# Mutations in a minibinder against invasion protein IalB

The target is invasion protein IalB from Rhodobacterales, possibly a single domain of it. Its binding site lies mostly on β-strands, with contributions from loops and a helix, and the binder is a helical miniprotein of 81 residues. All structures and outcomes described here are computed rather than measured.

Target sequence: MPRLFGVLLFLLASPAAAQGWETFSHDLGAGAAVCPYDDPETGEFFCFAVACLPDGGPPMIRVAFYGPDIREYRAPLSVRIDGRMVTHMFLTRLSEADPADGLYDYGTELDPERDARLLEALKTGTRATLVFGIGLKAILQQVTLSGSHAALDAVPRLCDGTPVPAGG

Starting binder sequence: DDYEALYELVQLMFQKLAEGDSPAELLPESFYKIFKKRLPKLSPEDKKLMRRYLEGMREMVKDNPKLKEFFERLLEIVDEQ

Backbone model:
């Protein structure tokens, strides 16, 4: 399959290549995320994360994006790591709190037993390919797994439910 | 590989049924035979992965009886293994 040429051109056409995995802790939640790009000129945005909601609770597998209206309340996420399908997950729309600009946020709770293989593959792999949704509206994204091990290891502590007071 | 091939066939049949353009009742029996023949080629881990996918899809389409039945029949085949 000669998909290699398309991949090379696609990579060159994505000038705002995101950094690897990073941790975060702010008003939208806490955890680990990788965001291939965030382009204010086009409004394109996509993040893949393992993170809890702002009010705490268990870590979730999350995707957030501006883009095509998927319409489904629940949608499949298929994750390939280094070319091999690792899991299928079914994410539920978390919030419609920001309908301006078409921001979508989907997630499902992380189950440590069910998702152990996904977490191990995310920590040890090189690249993941994510397909979210069905049909022509599906979003396909490649993300680096650089920095994933350290970022993902921090998630339980970041989501521990310990209050994070502003300024002490 | 065998998982990707079977997954793509399930996706294709799902899309045809979801479009509602064809007499889907005429096609699924042939597909069920193909699915039943190919499923044993999967590793135990890939069978678990297929089951997870089928279970999630059944729940996602539960309000559409035709699509729900499709995934229920596929899950019955998986359970026969």
């Amino acid at each position: 399959m000669p998909r290699l040429f398309g991949v090379l051109l696609f990579l060159l056409a994505s000038p705002a290549a995101a950094q690897g995995w990073e941790t975060f802790s702010h008003d939208l939640g806490a955890g680990a995320a990788v965001c291939p790009y965030d382009d204010p000129e086009t409004g394109e945005f996509f993040c893949f994360a393992v993170a809890c909601l702002p009010d705490g609770g268990p870590p979730m597998i999350r995707v957030a994006f501006y883009g095509p209206d998927i319409r489904e309340y629940r949608a499949p996420l298929s994750v390939r790591i280094d070319g091999r399908m690792v899991t299928h997950m079914f994410l539920t729309r978390l919030s419609e709190a920001d309908p301006a600009d078409g921001l979508y946020d989907y997630g499902t709770e992380l189950d440590p037993e069910r998702d152990a293989r996904l977490l191990e593959a995310l920590k040890t792999g090189t690249r993941a390919t994510l397909v979210f949704g069905i049909g022509l509206k599906a979003i396909l994204q490649q993300v680096t797994l650089s920095g994933s091990h350290a970022a993902l290891d921090a998630v339980p502590r970041l989501c521990d439910g310990t209050p994070v007071p502003a300024g002490g | 590989d065998d998982y990707e091939a079977l997954y793509e066939l399930v996706q294709l049949m799902f899309q045809k049924l979801a479009e509602g353009d064809s007499p889907a009742e005429l096609l699924p029996e042939s597909f069920y035979k193909i699915f039943k023949k190919r499923l044993p080629k999967l590793s135990p881990e890939d069978k678990k992965l297929m089951r997870r996918y089928l279970e999630g899809m059944r729940e996602m389409v539960k309000d559409n009886p035709k699509l729900k039945e499709f995934f229920e029949r596929l899950l019955e085949i998986v359970d026969e293994q």

The target's strands supply Arg74, Pro76, Ser78, Arg80, Arg84 through His88, and Phe90. Its loops add Gly83, Arg114, Ile134 and Leu136, and its helix adds Arg117. The binder faces this surface with helices 1 and 3. Each design is made from, and compared with, the best design so far.

## Y53T

With Y53T, predicted binding suffers greatly. Tyr53, in binder helix 3, rests against target His88, whereas the threonine design yields no reliable bound arrangement. The short, branched side chain probably cannot replace the broad face of an aromatic ring. Tyr53 stays.

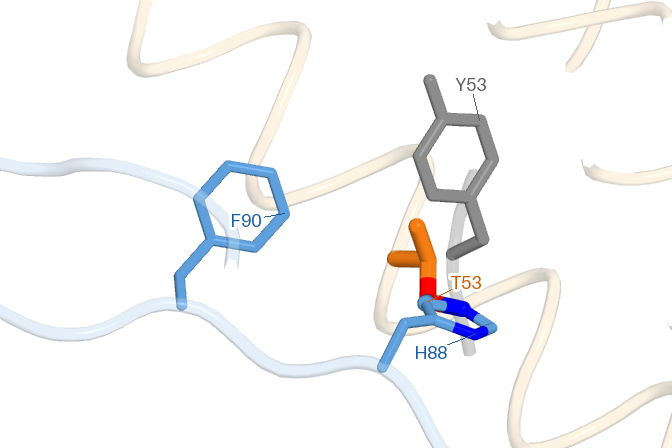
Y53T near target His88 and Phe90, with the old side chain in gray, the new one in orange and target residues in blue. Dashes in these pictures mark polar contacts in a single prediction; the description keeps to bonds found in a majority of the models.

## S30E

The predicted effect of S30E, judged against the best design so far, is an improvement in binding. Position 30 is in binder helix 2, and neither serine nor glutamate makes lasting contact with the target, so contacts do not explain the gain. Glutamate's greater tendency to form helices is one possible cause. Glu30 is carried forward.

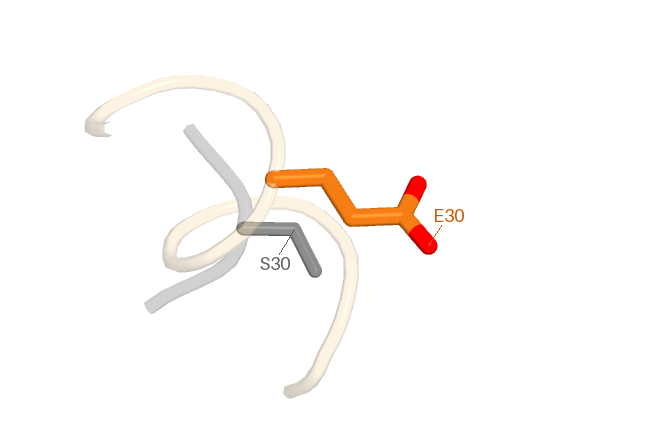
S30E, with no target residue close enough to be drawn.

## L49S

L49S sends predicted binding sharply down. Leu49, in binder helix 3, lies across target Met85, Val86, Thr87 and His88. With serine, the complex cannot be modelled with confidence. A small polar side chain presumably leaves this stretch of strand without its hydrophobic partner. Leu49 is retained.

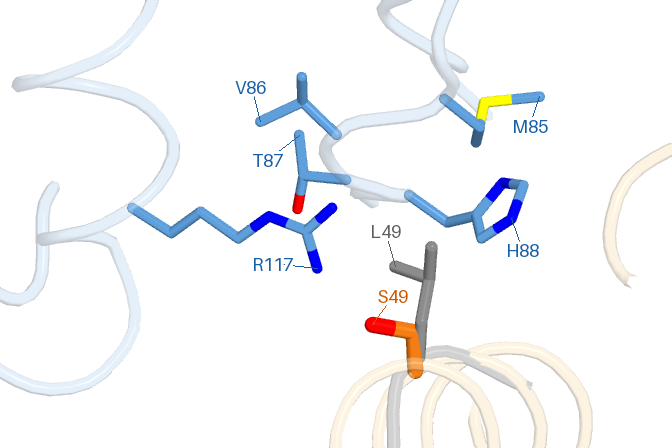
L49S laid onto the earlier design's pose, with target Met85, Val86, Thr87, His88 and Arg117.

## M60V

With M60V, the binder appears to bind the modelled target more tightly. Met60, in binder helix 3, contacts target Pro76, Phe90 and Ile134. Valine keeps Phe90, gives up the other two and meets Arg74. Elsewhere, binder Glu4 now lies against target Arg80 and gains a hydrogen bond to the backbone of Met85. The compact hydrophobic side chain may let the binder settle more closely along the strands. Val60 joins Glu30 in the best design so far.

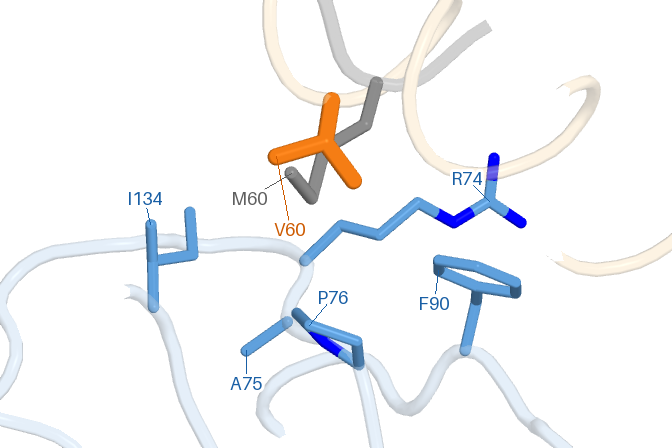
M60V with target Arg74, Ala75, Pro76, Phe90 and Ile134.

## Q15G

For the Q15G design, predicted binding persists essentially unchanged. Gln15, in binder helix 1, only grazes target Leu136, and glycine makes no lasting contact. The hydrogen bond from binder Arg52 to target Thr87 also disappears, suggesting that neither interaction is essential. The mutation is not kept.

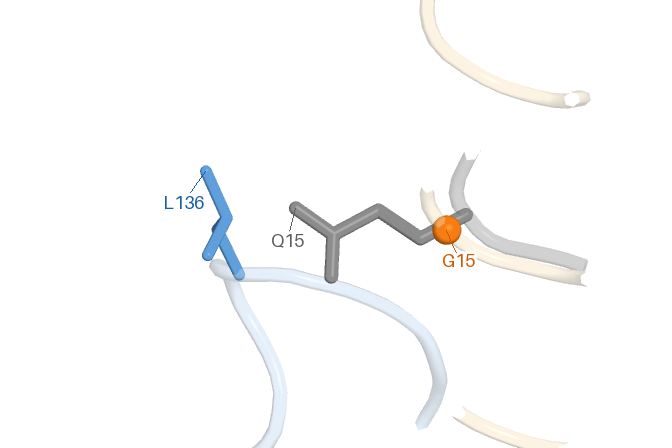
Q15G near target Leu136.

## E59D

As for E59D, computed binding is largely unaffected. Glu59, in binder helix 3, makes marginal contact with target Arg74, while the shorter aspartate forms a salt bridge with it. The charges are complementary, but at the interface's edge the pairing may only offset the cost of displacing water. Glu59 remains.

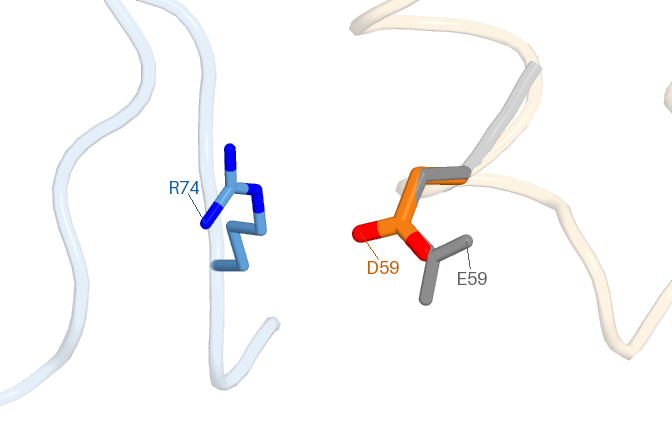
E59D near target Arg74.

## E45Q

The predicted effect of E45Q is a large reduction in binding. Glu45, in binder helix 3, lies against target Arg117 and forms a salt bridge with it. Glutamine, similar in size but uncharged, holds no lasting contact, and the hydrogen bond from binder Arg52 to target Thr87 is lost too. That bond also vanishes in Q15G without penalty, so the missing charge pair is the likelier cause. Glu45 is retained.

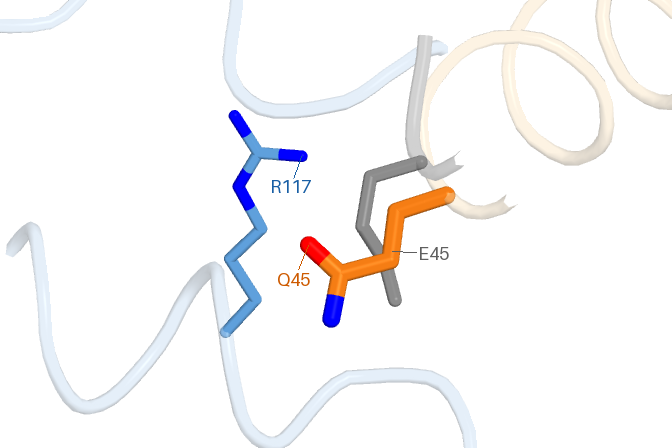
E45Q near target Arg117.

## E8N

E8N leaves predicted binding about level with the best design so far. Glu8, in binder helix 1, has no persistent target contact, and asparagine only brushes target Arg80. Binder Glu4 loses its hydrogen bond to the target's Met85 backbone, so that bond alone seems to contribute little. The mutation is not adopted.

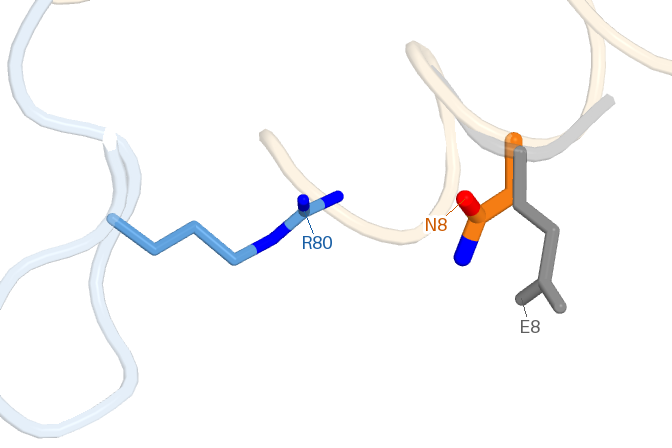
E8N near target Arg80.

## V78M

With V78M, the binder is expected to bind about as tightly as before. Position 78 lies in binder helix 4, where neither valine nor methionine engages the target. Exchanging hydrophobic side chains this far from the site appears to be tolerated. Val78 stays.

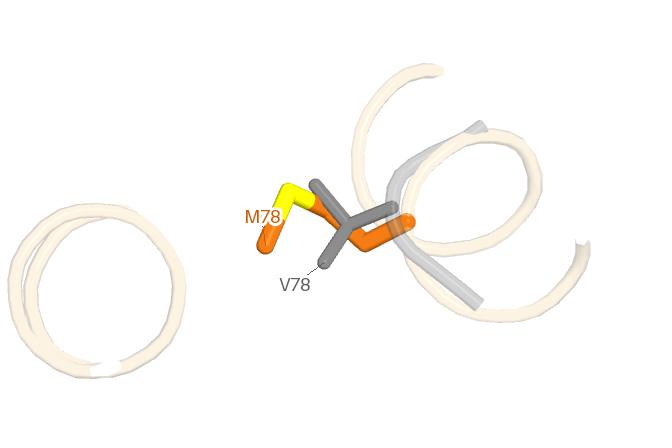
V78M, with no target residue close enough to be drawn.

## F31L

For the F31L design, computed binding probably stays much the same. Neither phenylalanine nor leucine at this position in binder helix 2 makes sustained contact with the target. Leucine keeps the hydrophobic character, which may be enough to preserve the binder's fold. Phe31 remains.

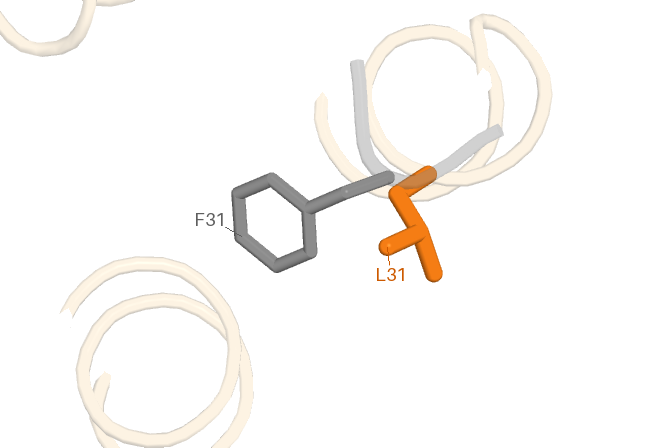
F31L, with no target residue close enough to be drawn.

## Y7F

In the case of Y7F, predicted binding is little affected. Tyr7, in binder helix 1, rests against target Met85 and His88 and forms a hydrogen bond with Ser78. Phenylalanine lacks the hydroxyl and loses that bond, but keeps both ring contacts. Any contribution from this position therefore seems to come mainly from the ring. Tyr7 is kept.

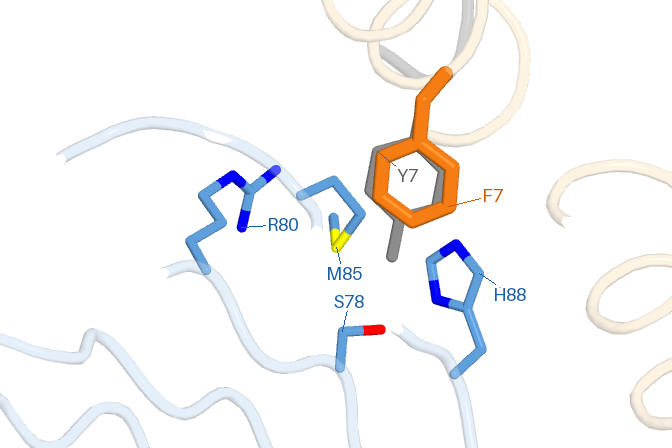
Y7F with target Ser78, Arg80, Met85 and His88.

## Y53R

The effect of Y53R on predicted binding is a large reduction. The contact between binder Tyr53 and target His88 gives way, as with threonine, to a complex with no dependable placement. Since both a short polar side chain and a long charged one fare badly, the position probably depends on tyrosine's flat, uncharged ring. Tyr53 stays.

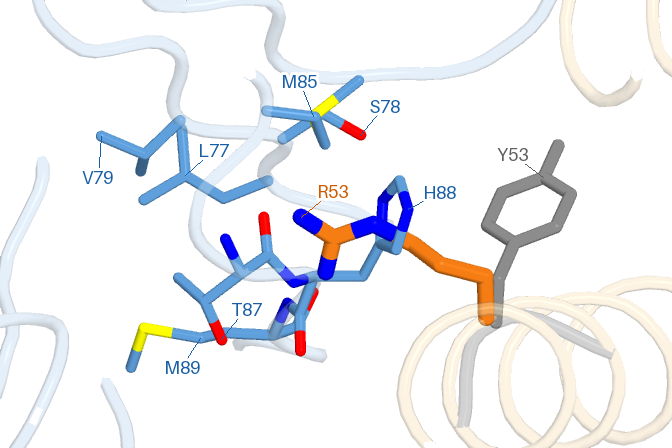
Y53R laid onto the earlier design's pose, with target Leu77, Ser78, Val79, Met85, Thr87, His88 and Met89.

## E59A

E59A keeps predicted binding roughly flat. Alanine removes the slight contact between binder Glu59 and target Arg74. Together with E59D, this suggests that position 59 matters little, whether it forms a salt bridge or makes no contact. The mutation is not carried forward.

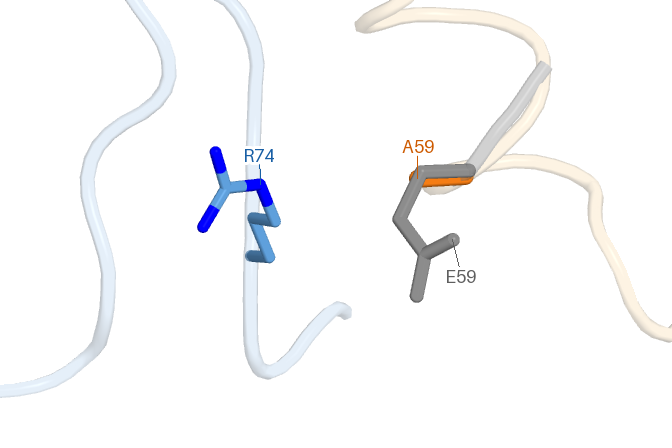
E59A near target Arg74.

## E4R

With E4R, the binder is predicted to bind less tightly. Glu4, in binder helix 1, lies against target Arg80, forms a salt bridge with it and hydrogen-bonds to the Met85 backbone. Arginine still contacts Arg80 but loses both polar interactions and brings two positive charges together. Replacing attraction with repulsion probably accounts for the decline. Glu4 is retained.

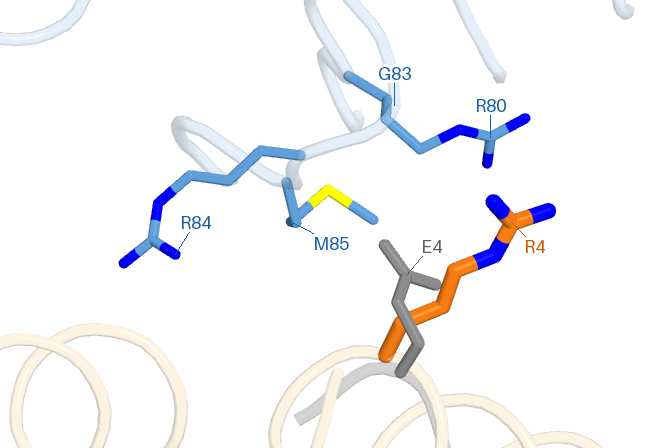
E4R with target Arg80, Gly83, Arg84 and Met85.

## Q15E

For the Q15E design, predicted binding holds about steady. Glutamate loses the faint contact that binder Gln15 makes with target Leu136, and binder Glu4 sits less snugly against target Arg80. As with glycine, the result suggests that position 15 is peripheral. Gln15 remains.

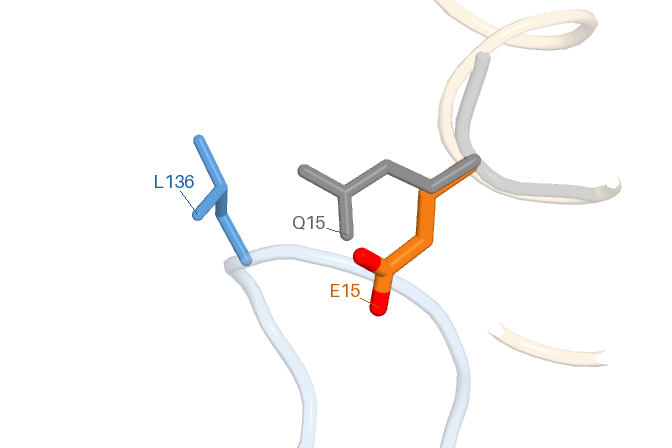
Q15E near target Leu136.

## The best design

The best design overall carries S30E+M60V. Its predicted binding is far better than that of the starting design, and its interface is modelled with confidence.

Final binder sequence: DDYEALYELVQLMFQKLAEGDSPAELLPEEFYKIFKKRLPKLSPEDKKLMRRYLEGMREVVKDNPKLKEFFERLLEIVDEQ

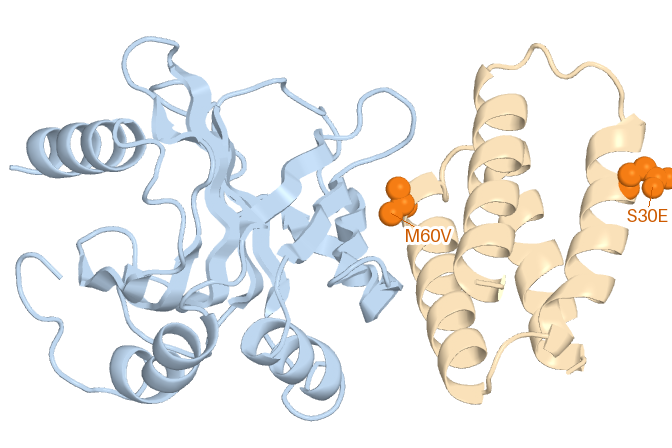
The final complex, with the target in pale blue, the binder in pale orange and the side chains that differ from the start as orange spheres.

## What the target wants from a binder

The predictions favor a hydrophobic center with acidic residues facing particular target arginines. Binder helix 3 carries the most sensitive positions: leucine at 49 across target Met85 through His88, an aromatic tyrosine at 53 against His88, and a negative charge at 45 opposite Arg117. At position 60, compact valine is preferred to methionine beside target Arg74 and Phe90. In helix 1, the predictions favor glutamate at 4 opposite target Arg80 and accept either tyrosine or phenylalanine at 7. Away from the interface, glutamate is preferred to serine at 30.

The final model also places binder Tyr3 against target Met85 and His88, Phe14 against Ile134, Arg52 against Thr87 and Arg114, and Met57 against Pro76 and Phe90, although none of these is tested by mutation. Binder positions 8, 15, 31, 59 and 78 tolerate the substitutions tried, and an added salt bridge to target Arg74 brings no predicted benefit. The predictions argue against a small polar residue at 49, losing the ring at 53, neutralizing position 45, or placing a positive charge opposite target Arg80.